The target is a DUF2716 domain-containing protein from Actinomycetes.

Target sequence: MATRAYQELRGEATRVWDAFYAMFDFRPSMHRFPAIVEPTPSVTWSLTHLDDDPTEAGLDRLTQVVRDGFASLVGEGSLLCLDWQHPCYRVWPSLVGPENLDPPGRPGWPLSPYPDGDYHIYLAEDLRFGCFGHPWESSLCVFGAELLDMVAADLHPVLRHVIRRDGRPVTA

Starting minibinder sequence: RRDRRRYYERVMRQYLKALRQLINAGNYAAARRILRQFRRYADYVDDNFDDDDADWFIDRFDAFEEWVLEYLNQ

Folding the sequences together gives this model.
């Protein structure tokens, strides 16, 4: 029996996007930030310094921290990984591993938590916590008390530059 | 291990950085030139690779280009 670590949402994706747009007032923009009403609690960090590091060590570390935090919170359950304008996925972190890659040669996760030209969102099934990657701001917003409690202390040494807390700009 | 997909993500981020800087400066002519350079790279990938990673990159680039052009043509 092949048990897949993730599966494409297909038709369900429309309902998920409708809920995300409505709950977060998502308004894609190349120059207006943020693109959502950032929930309370939330912290948004700039990623710009990670974009210039050719080793990608910071991107790798933030990815590890976010994924591990989600895995701890959802256990044997799942999360939604939304890739704006592209196929979106449901992921079961407890099943992610080399034996569960499908098709062979695919990454263990279908989508990074940081943006690459499109918005990338990891989202709890009930929408209470997640992270939002804004490609044009080059930022990562982590929201929801449970996720922040799990990951913020480990993210801060990597990301360093907080640009907003609870949707409000921090003073320079 | 998918080093080429990771490489394509890095390429996307580098072009995104350049476009963001030029658009923020109001230099749309330079932004169009960078986008054409990015299109030429995407065409190179499409011409020389036919695997899943290349297909993934081309699909993402096409959507990205369309959105940027919609913005620049407003």
């Amino acid at each position: 029996m092949a048990t897949r670590a993730y599966q494409e949402l297909r038709g369900e994706a429309t309902r998920v996007w409708d809920a995300f747009y409505a709950m977060f007032d998502f308004r894609p923009s190349m120059h207006r930030f943020p693109a959502i009403v950032e929930p309370t609690p939330s912290v948004t960090w700039s990623l710009t310094h990670l974009d210039d590091d050719p080793t990608e060590a910071g991107l790798d570390r933030l990815t590890q921290v976010v994924r591990d935090g989600f895995a701890s919170l959802v256990g044997e359950g799942s999360l939604l990984c939304l890739d704006w304008q592209h196929p979106c996925y449901r992921v079961w972190p407890s099943l992610v591993g080399p034996e569960n890659l499908d098709p062979p040669g695919r990454p263990g996760w279908p989508l990074s938590p940081y943006p690459d030209g499109d918005y990338h969102i990891y989202l709890a099934e009930d929408l209470r916590f997640g992270c939002f990657g804004h490609p044009w701001e080059s930022s990562l917003c982590v929201f929801g008390a449970e996720l922040l409690d799990m990951v913020a202390a480990d993210l801060h040494p990597v990301l360093r530059h907080v640009i907003r807390r609870d949707g409000r700009p921090v003073t320079a | 291990r998918r080093d080429r997909r990771r490489y394509y993500e890095r390429v996307m981020r580098q072009y995104l950085k350049a476009l963001r800087q030029l658009i923020n400066a109001g230099n749309y002519a330079a932004a169009r030139r960078i986008l054409r350079q990015f299109r030429r790279y995407a065409d190179y990938v499409d011409d020389n690779f036919d695997d899943d990673d290349a297909d993934w990159f081309i699909d993402r680039f096409d959507a990205f280009e369309e959105w940027v052009l919609e913005y620049l043509n407003q």

All structures and outcomes described here are computed by a model, and no binding has been measured experimentally.

## Design 1: R13A

The starting sequence serves as the template, the best design so far, against which each new one is compared. R13A shortens Arg13 in binder helix 1, which forms a salt bridge with target Glu56 and rests against target Tyr114.

The design ranks far worse, and the model cannot place it on the target with confidence. Alanine has neither the charge to pair with the glutamate nor the length to reach the tyrosine, which probably explains the loss. The template is unchanged.

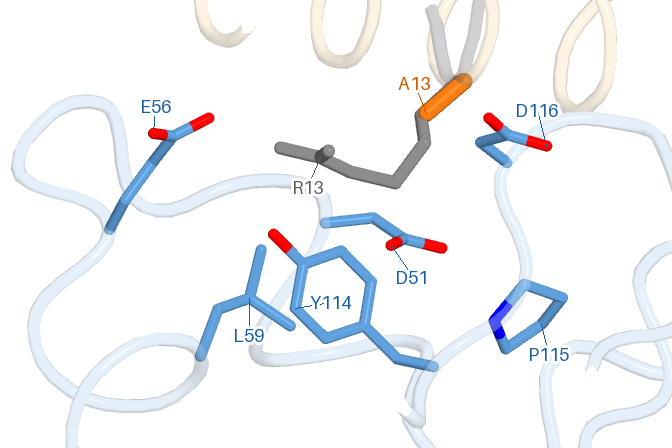
R13A is overlaid on the template's pose near target Glu56 and Tyr114, with the old side chain in gray, the new one in orange and target residues in blue. Dashes in these pictures mark polar contacts in a single prediction; the description keeps to bonds found in a majority of the models.

## Design 2: R13Y

R13Y puts a large aromatic side chain in place of the same arginine, the partner of target Glu56 and Tyr114.

By the score, this design is far inferior, again without a reliable binding mode. Since a small and a large neutral residue both fare badly, the position seems to need the positive charge or flexible reach of arginine, which is retained.

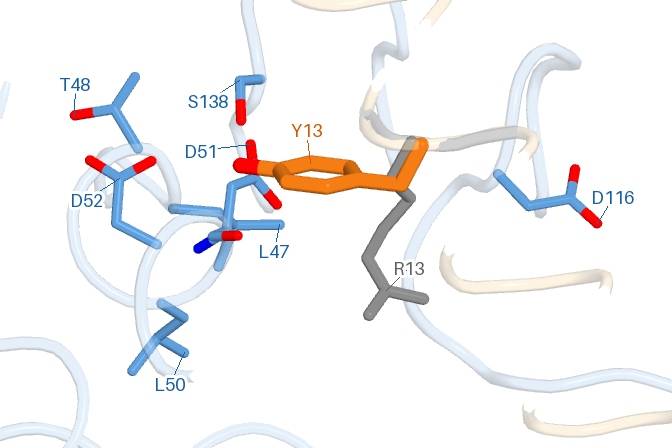
R13Y is overlaid on the template's pose, with target Asp51, Asp52 and Asp116 among the residues drawn.

## Design 3: I23E and V68F

Two substitutions are combined, I23E in binder helix 1 and V68F in helix 3. In the template, both Ile23 and Val68 lie against Trp136, a loop residue of the target.

The pair ranks far worse and is discarded. No dependable complex is predicted. Glutamate brings a charge to a nonpolar contact, and phenylalanine may be too bulky for the space that valine fills. Either could disturb the packing around the target tryptophan, and their effects cannot be separated.

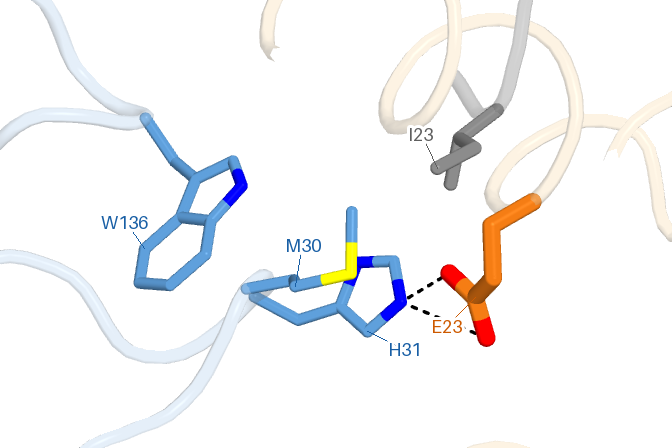
I23E is shown with target Met30, His31 and Trp136.

## Design 4: R5F and R60Y

R5F replaces Arg5 of binder helix 1, which lies near the similarly charged target Arg106. R60Y replaces Arg60 of helix 3, which forms salt bridges with target Asp83, Asp116 and Asp118, touches His86 and hydrogen-bonds to His120.

The result is far inferior to the template by the score, and its placement on the target is uncertain. Removing a cation from the aspartate cluster plausibly costs more than any relief of repulsion at position 5, although this design isolates neither substitution. Both are dropped.

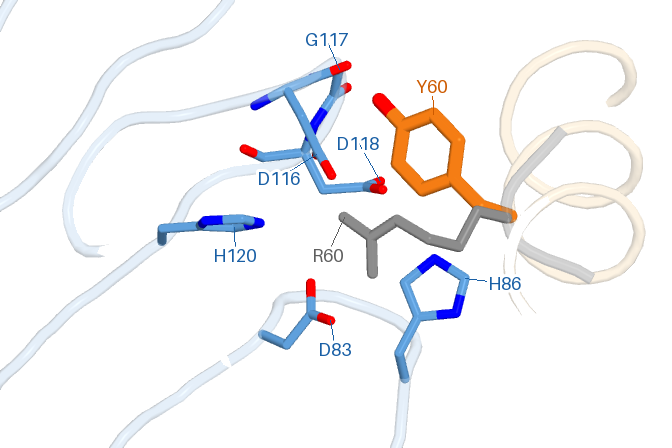
R60Y is overlaid on the template's pose among target Asp83, His86, Asp116, Asp118 and His120.

## Design 5: R60K

R60K exchanges one basic residue for another at the binder position that engages target Asp83, Asp116, Asp118, His86 and His120.

This design ranks better and becomes the template. Lys60 preserves all of those interactions and also packs against Asp83. Elsewhere, binder Met12 comes to touch target Asp116, while binder Arg6 stops packing against target Glu56 and binder Trp67 leaves target Pro28. The compact ammonium group of lysine may fit among the carboxylates more easily than the broad guanidinium of arginine.

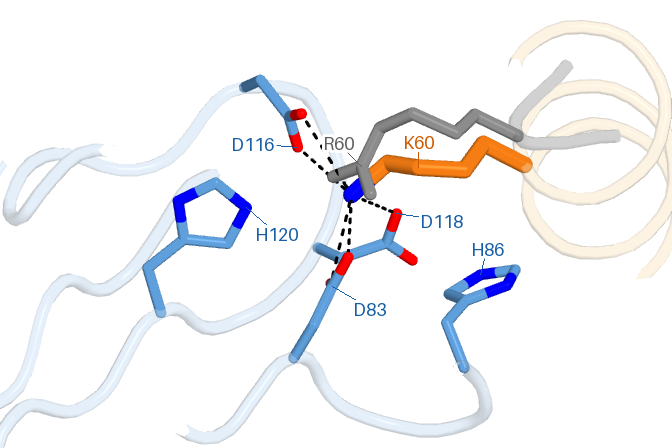
R60K is shown with target Asp83, His86, Asp116, Asp118 and His120.

## Design 6: K60N

K60N introduces a short, neutral amide in place of binder Lys60, which reaches the target's aspartate cluster and the neighboring histidines.

The ranking is far worse, so lysine stays. The model finds no convincing arrangement of the two chains. Asparagine can donate hydrogen bonds, but it cannot offset the cluster's negative charge and is probably too short to reach it fully.

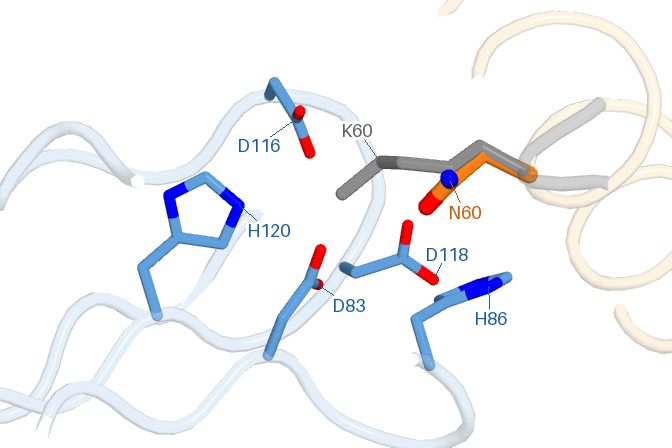
K60N is overlaid on the template's pose beside target Asp83, Asp116 and Asp118.

## Design 7: M12G

M12G removes the side chain of Met12 in binder helix 1, which lies against target Asp116.

The design ranks about level with the template and is not adopted. Gly12 has no persistent contact with the target. Binder Gln14 gains a hydrogen bond to the backbone of target Asp51, and binder Val68 meets target Met30. Binder Arg13 separates from target Tyr114, and binder Trp67 trades target Tyr119 and Trp136 for Pro28. The methionine contact appears dispensable, or else these shifts compensate for it.

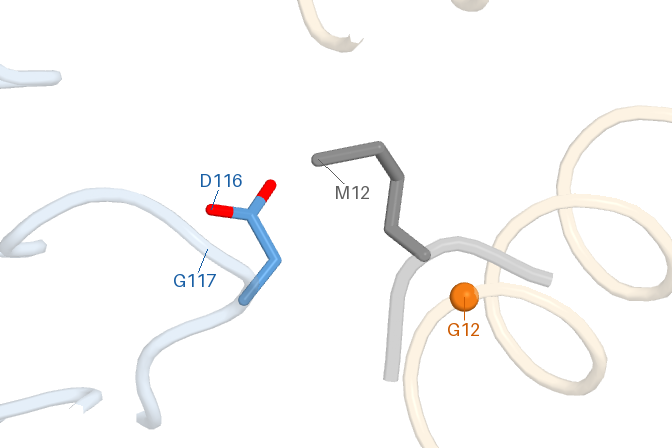
M12G is shown with target Asp116 and Gly117.

## Design 8: N24H

N24H alters Asn24 of binder helix 1, which makes no lasting contact with the target.

Superior by the score, this design becomes the new template. His24 hydrogen-bonds to the backbone of target Met30 and packs against His31 and Phe33. Binder Trp67 also shifts, regaining target Pro28 and releasing Tyr119 and Trp136. The gain probably comes from extending the interface along this target loop, where an imidazole can offer both a hydrogen bond and a flat face for neighboring rings.

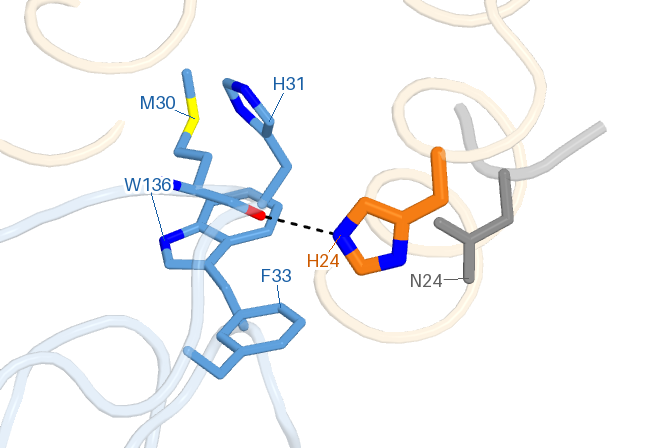
N24H is shown with target Met30, His31, Phe33 and Trp136.

## Design 9: W67D

W67D places a small acidic residue in binder helix 3, where Trp67 covers target Pro28, Ser29, Met30 and Trp84.

The ranking is essentially unchanged, and the template is kept. Asp67 gives up that packing and hydrogen-bonds to target Gln85, while sitting close to the negative charge of target Asp118. Despite its size, the tryptophan may contribute little, or the new hydrogen bond may make up for its loss.

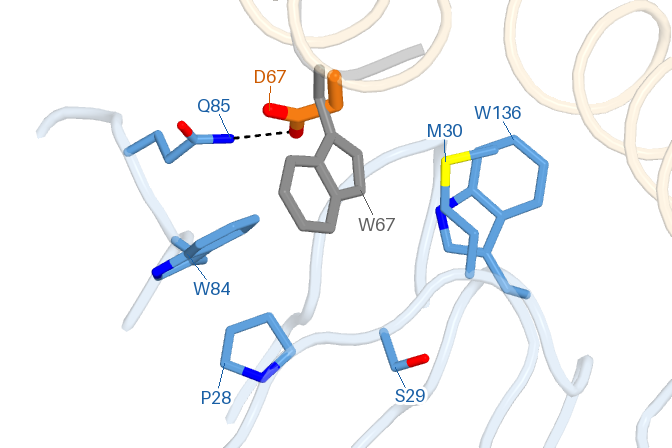
W67D is shown with target Pro28, Ser29, Met30, Trp84 and Gln85.

## Design 10: W56E

W56E replaces Trp56 of binder helix 3, which only grazes target Asp116.

This design is inferior by the score and is set aside. The new glutamate makes no stable contact with the target. Binder Met12 picks up target Gly117, but binder Lys60 loses its hydrogen bond to target His120. Added negative charge near an acidic surface may be unfavorable, or the tryptophan may help position the nearby lysine; the contacts do not settle which.

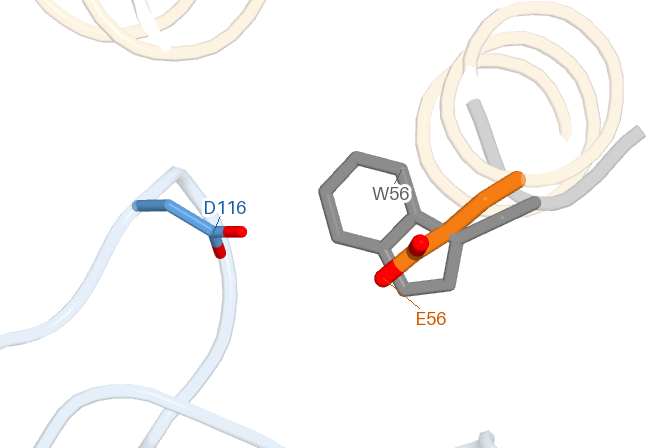
W56E is shown with target Asp116.

## Design 11: K60Y

K60Y sets a phenol in place of binder Lys60, the salt-bridge partner of target Asp83, Asp116 and Asp118 that also contacts His86 and His120.

It ranks far worse, and lysine is retained. Tyr60 still touches His86 and forms hydrogen bonds with Asp116 and the backbone of Asp118, but the salt bridges and the bond to His120 are gone. New contacts from binder Arg13 to target Asp116, and from binder His24 to the backbone of target Trp136, do not rescue the design. Neutral hydrogen bonds appear to be a poor replacement for positive charge here, which may also have contributed to the result of design 4.

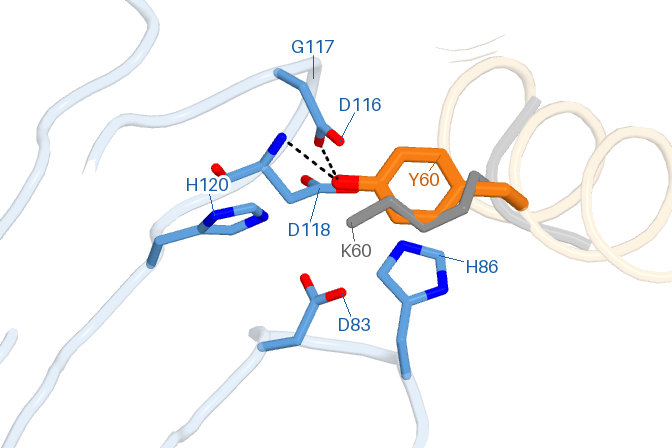
K60Y is shown with target Asp83, His86, Asp116, Asp118 and His120.

## Design 12: W67Y

W67Y reduces the size of the aromatic ring at binder position 67, where tryptophan lies over target Pro28, Ser29, Met30 and Trp84.

By the score, the design is comparable to the template, which stays in place. Tyr67 keeps Met30 and Trp84, loses Pro28 and Ser29, and reaches target Trp136. With tryptophan, tyrosine and aspartate all ranking alike, this position seems tolerant of very different chemistry.

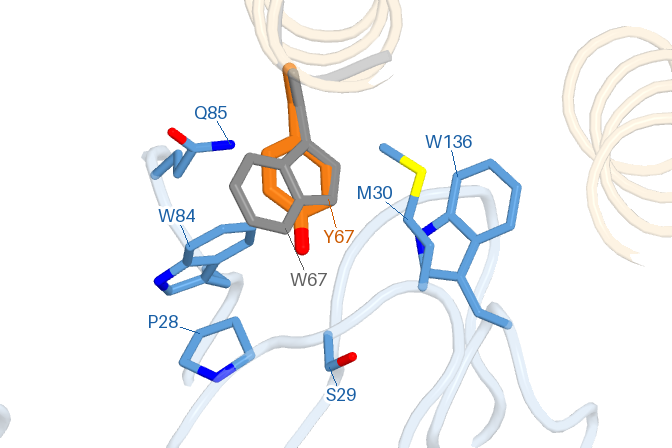
W67Y is shown with target Pro28, Ser29, Met30, Trp84 and Trp136.

## Design 13: R2S and R20K

R2S and R20K both fall in binder helix 1. Arg2 has no consistent target contact. In the current template, Arg20 forms a salt bridge with target Asp51, hydrogen-bonds to the backbone of Pro135 and lies against Trp136.

Together they rank far worse, and neither is carried forward. Ser2 likewise stays clear of the target, while Lys20 keeps only the Trp136 contact and binder Arg13 takes up a salt bridge with Asp51. R20K is the likelier cause, though it is not tested alone. A guanidinium can span a carboxylate and a backbone carbonyl more readily than lysine's single amino group, so the exchange that helps at position 60 need not suit this site.

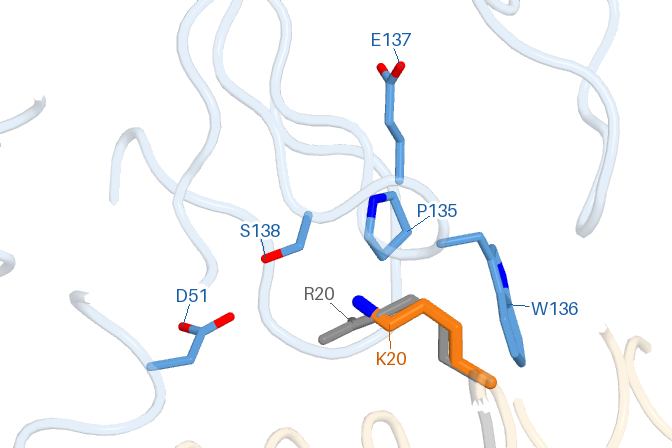
R20K is shown with target Asp51, Pro135 and Trp136.

## Design 14: L19I and W67D

L19I changes the branching of Leu19 in binder helix 1, which rests on target Trp136. It is paired with W67D, which again removes the tryptophan lying over target Pro28, Ser29, Met30 and Trp84.

The combination is superior by the score, and both substitutions enter the template. Ile19 maintains the Trp136 contact, and Asp67 again bonds to target Gln85 while lying near Asp118. Binder Leu16 gains target Asp116, and binder Ile23 moves off Trp136. Because W67D alone makes little difference on the same template, the improvement points to L19I, either by itself or in concert with Asp67. Isoleucine may subtly reseat helix 1, but the contacts offer no clear explanation.

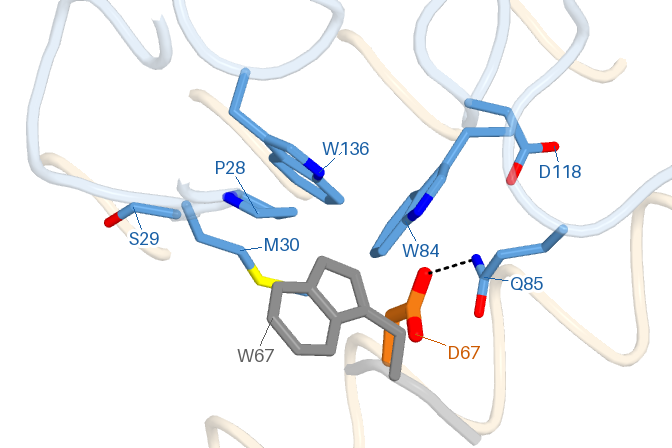
W67D is shown with target Met30, Trp84, Gln85, Asp118 and Trp136.

## Design 15: K60H

K60H brings an imidazole to the binder position where lysine pairs with target Asp83, Asp116 and Asp118 and contacts His86 and His120.

The design ranks far worse and is not taken up. Its docking on the target cannot be predicted with confidence. Histidine is shorter than lysine and mostly uncharged at neutral pH, so, like asparagine and tyrosine, it probably leaves the aspartates without a counter-charge.

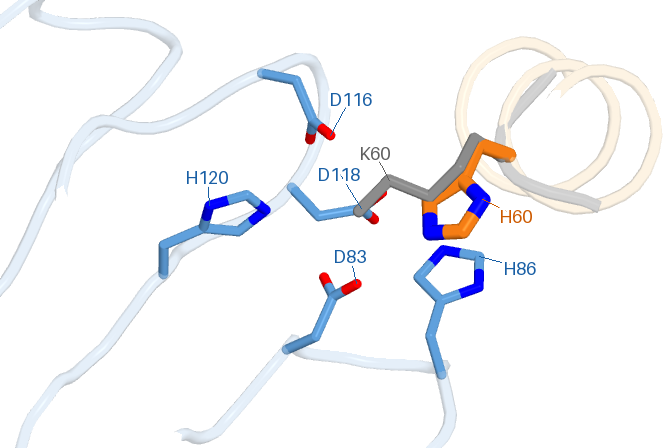
K60H is overlaid on the template's pose among target Asp83, His86, Asp116, Asp118 and His120.

## Final design and target preferences

The best design overall is design 14, which carries L19I, N24H, R60K and W67D. It ranks far better than the starting sequence, and its interface is predicted with confidence.

Final sequence: RRDRRRYYERVMRQYLKAIRQLIHAGNYAAARRILRQFRRYADYVDDNFDDDDADWFIDKFDAFEEDVLEYLNQ

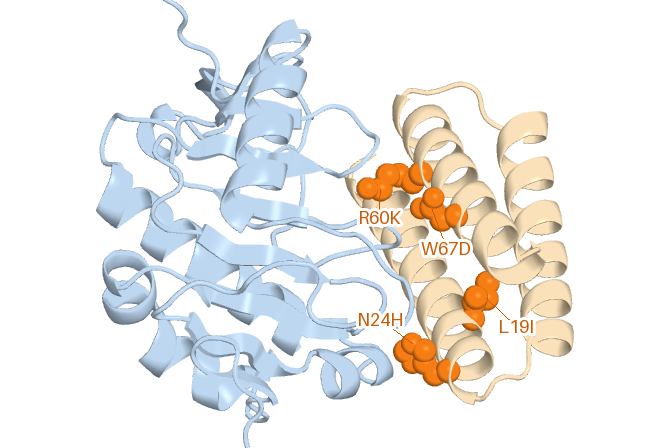
The whole final complex is shown with the target in pale blue, the binder in pale orange and the side chains that differ from the start as orange spheres.

The predictions favor a binder that meets this target's acidic residues with long, positively charged side chains. At binder position 60, facing target Asp83, Asp116 and Asp118, lysine is preferred to arginine, and asparagine, tyrosine and histidine are strongly disfavored. Arginine is favored at position 13, opposite target Glu56, and probably at position 20, between target Asp51 and the Pro135 backbone. Binder Arg6, Arg10 and Lys17 add salt bridges to target Glu56, Asp60 and Asp52 in the model, although none of these binder positions is varied.

The modelled nonpolar contact centers on target Trp136, which is surrounded by binder Leu16, Ile19, Phe64 and Val68. Histidine at binder position 24 extends the interface to the target loop bearing Met30 and Phe33, which binder Tyr71 also touches. Binder positions 12 and 67 appear permissive.

The predictions argue against neutralizing binder positions 13 or 60, placing glutamate at position 56, or combining added charge and bulk around target Trp136, as in I23E with V68F. They also suggest choosing between arginine and lysine site by site.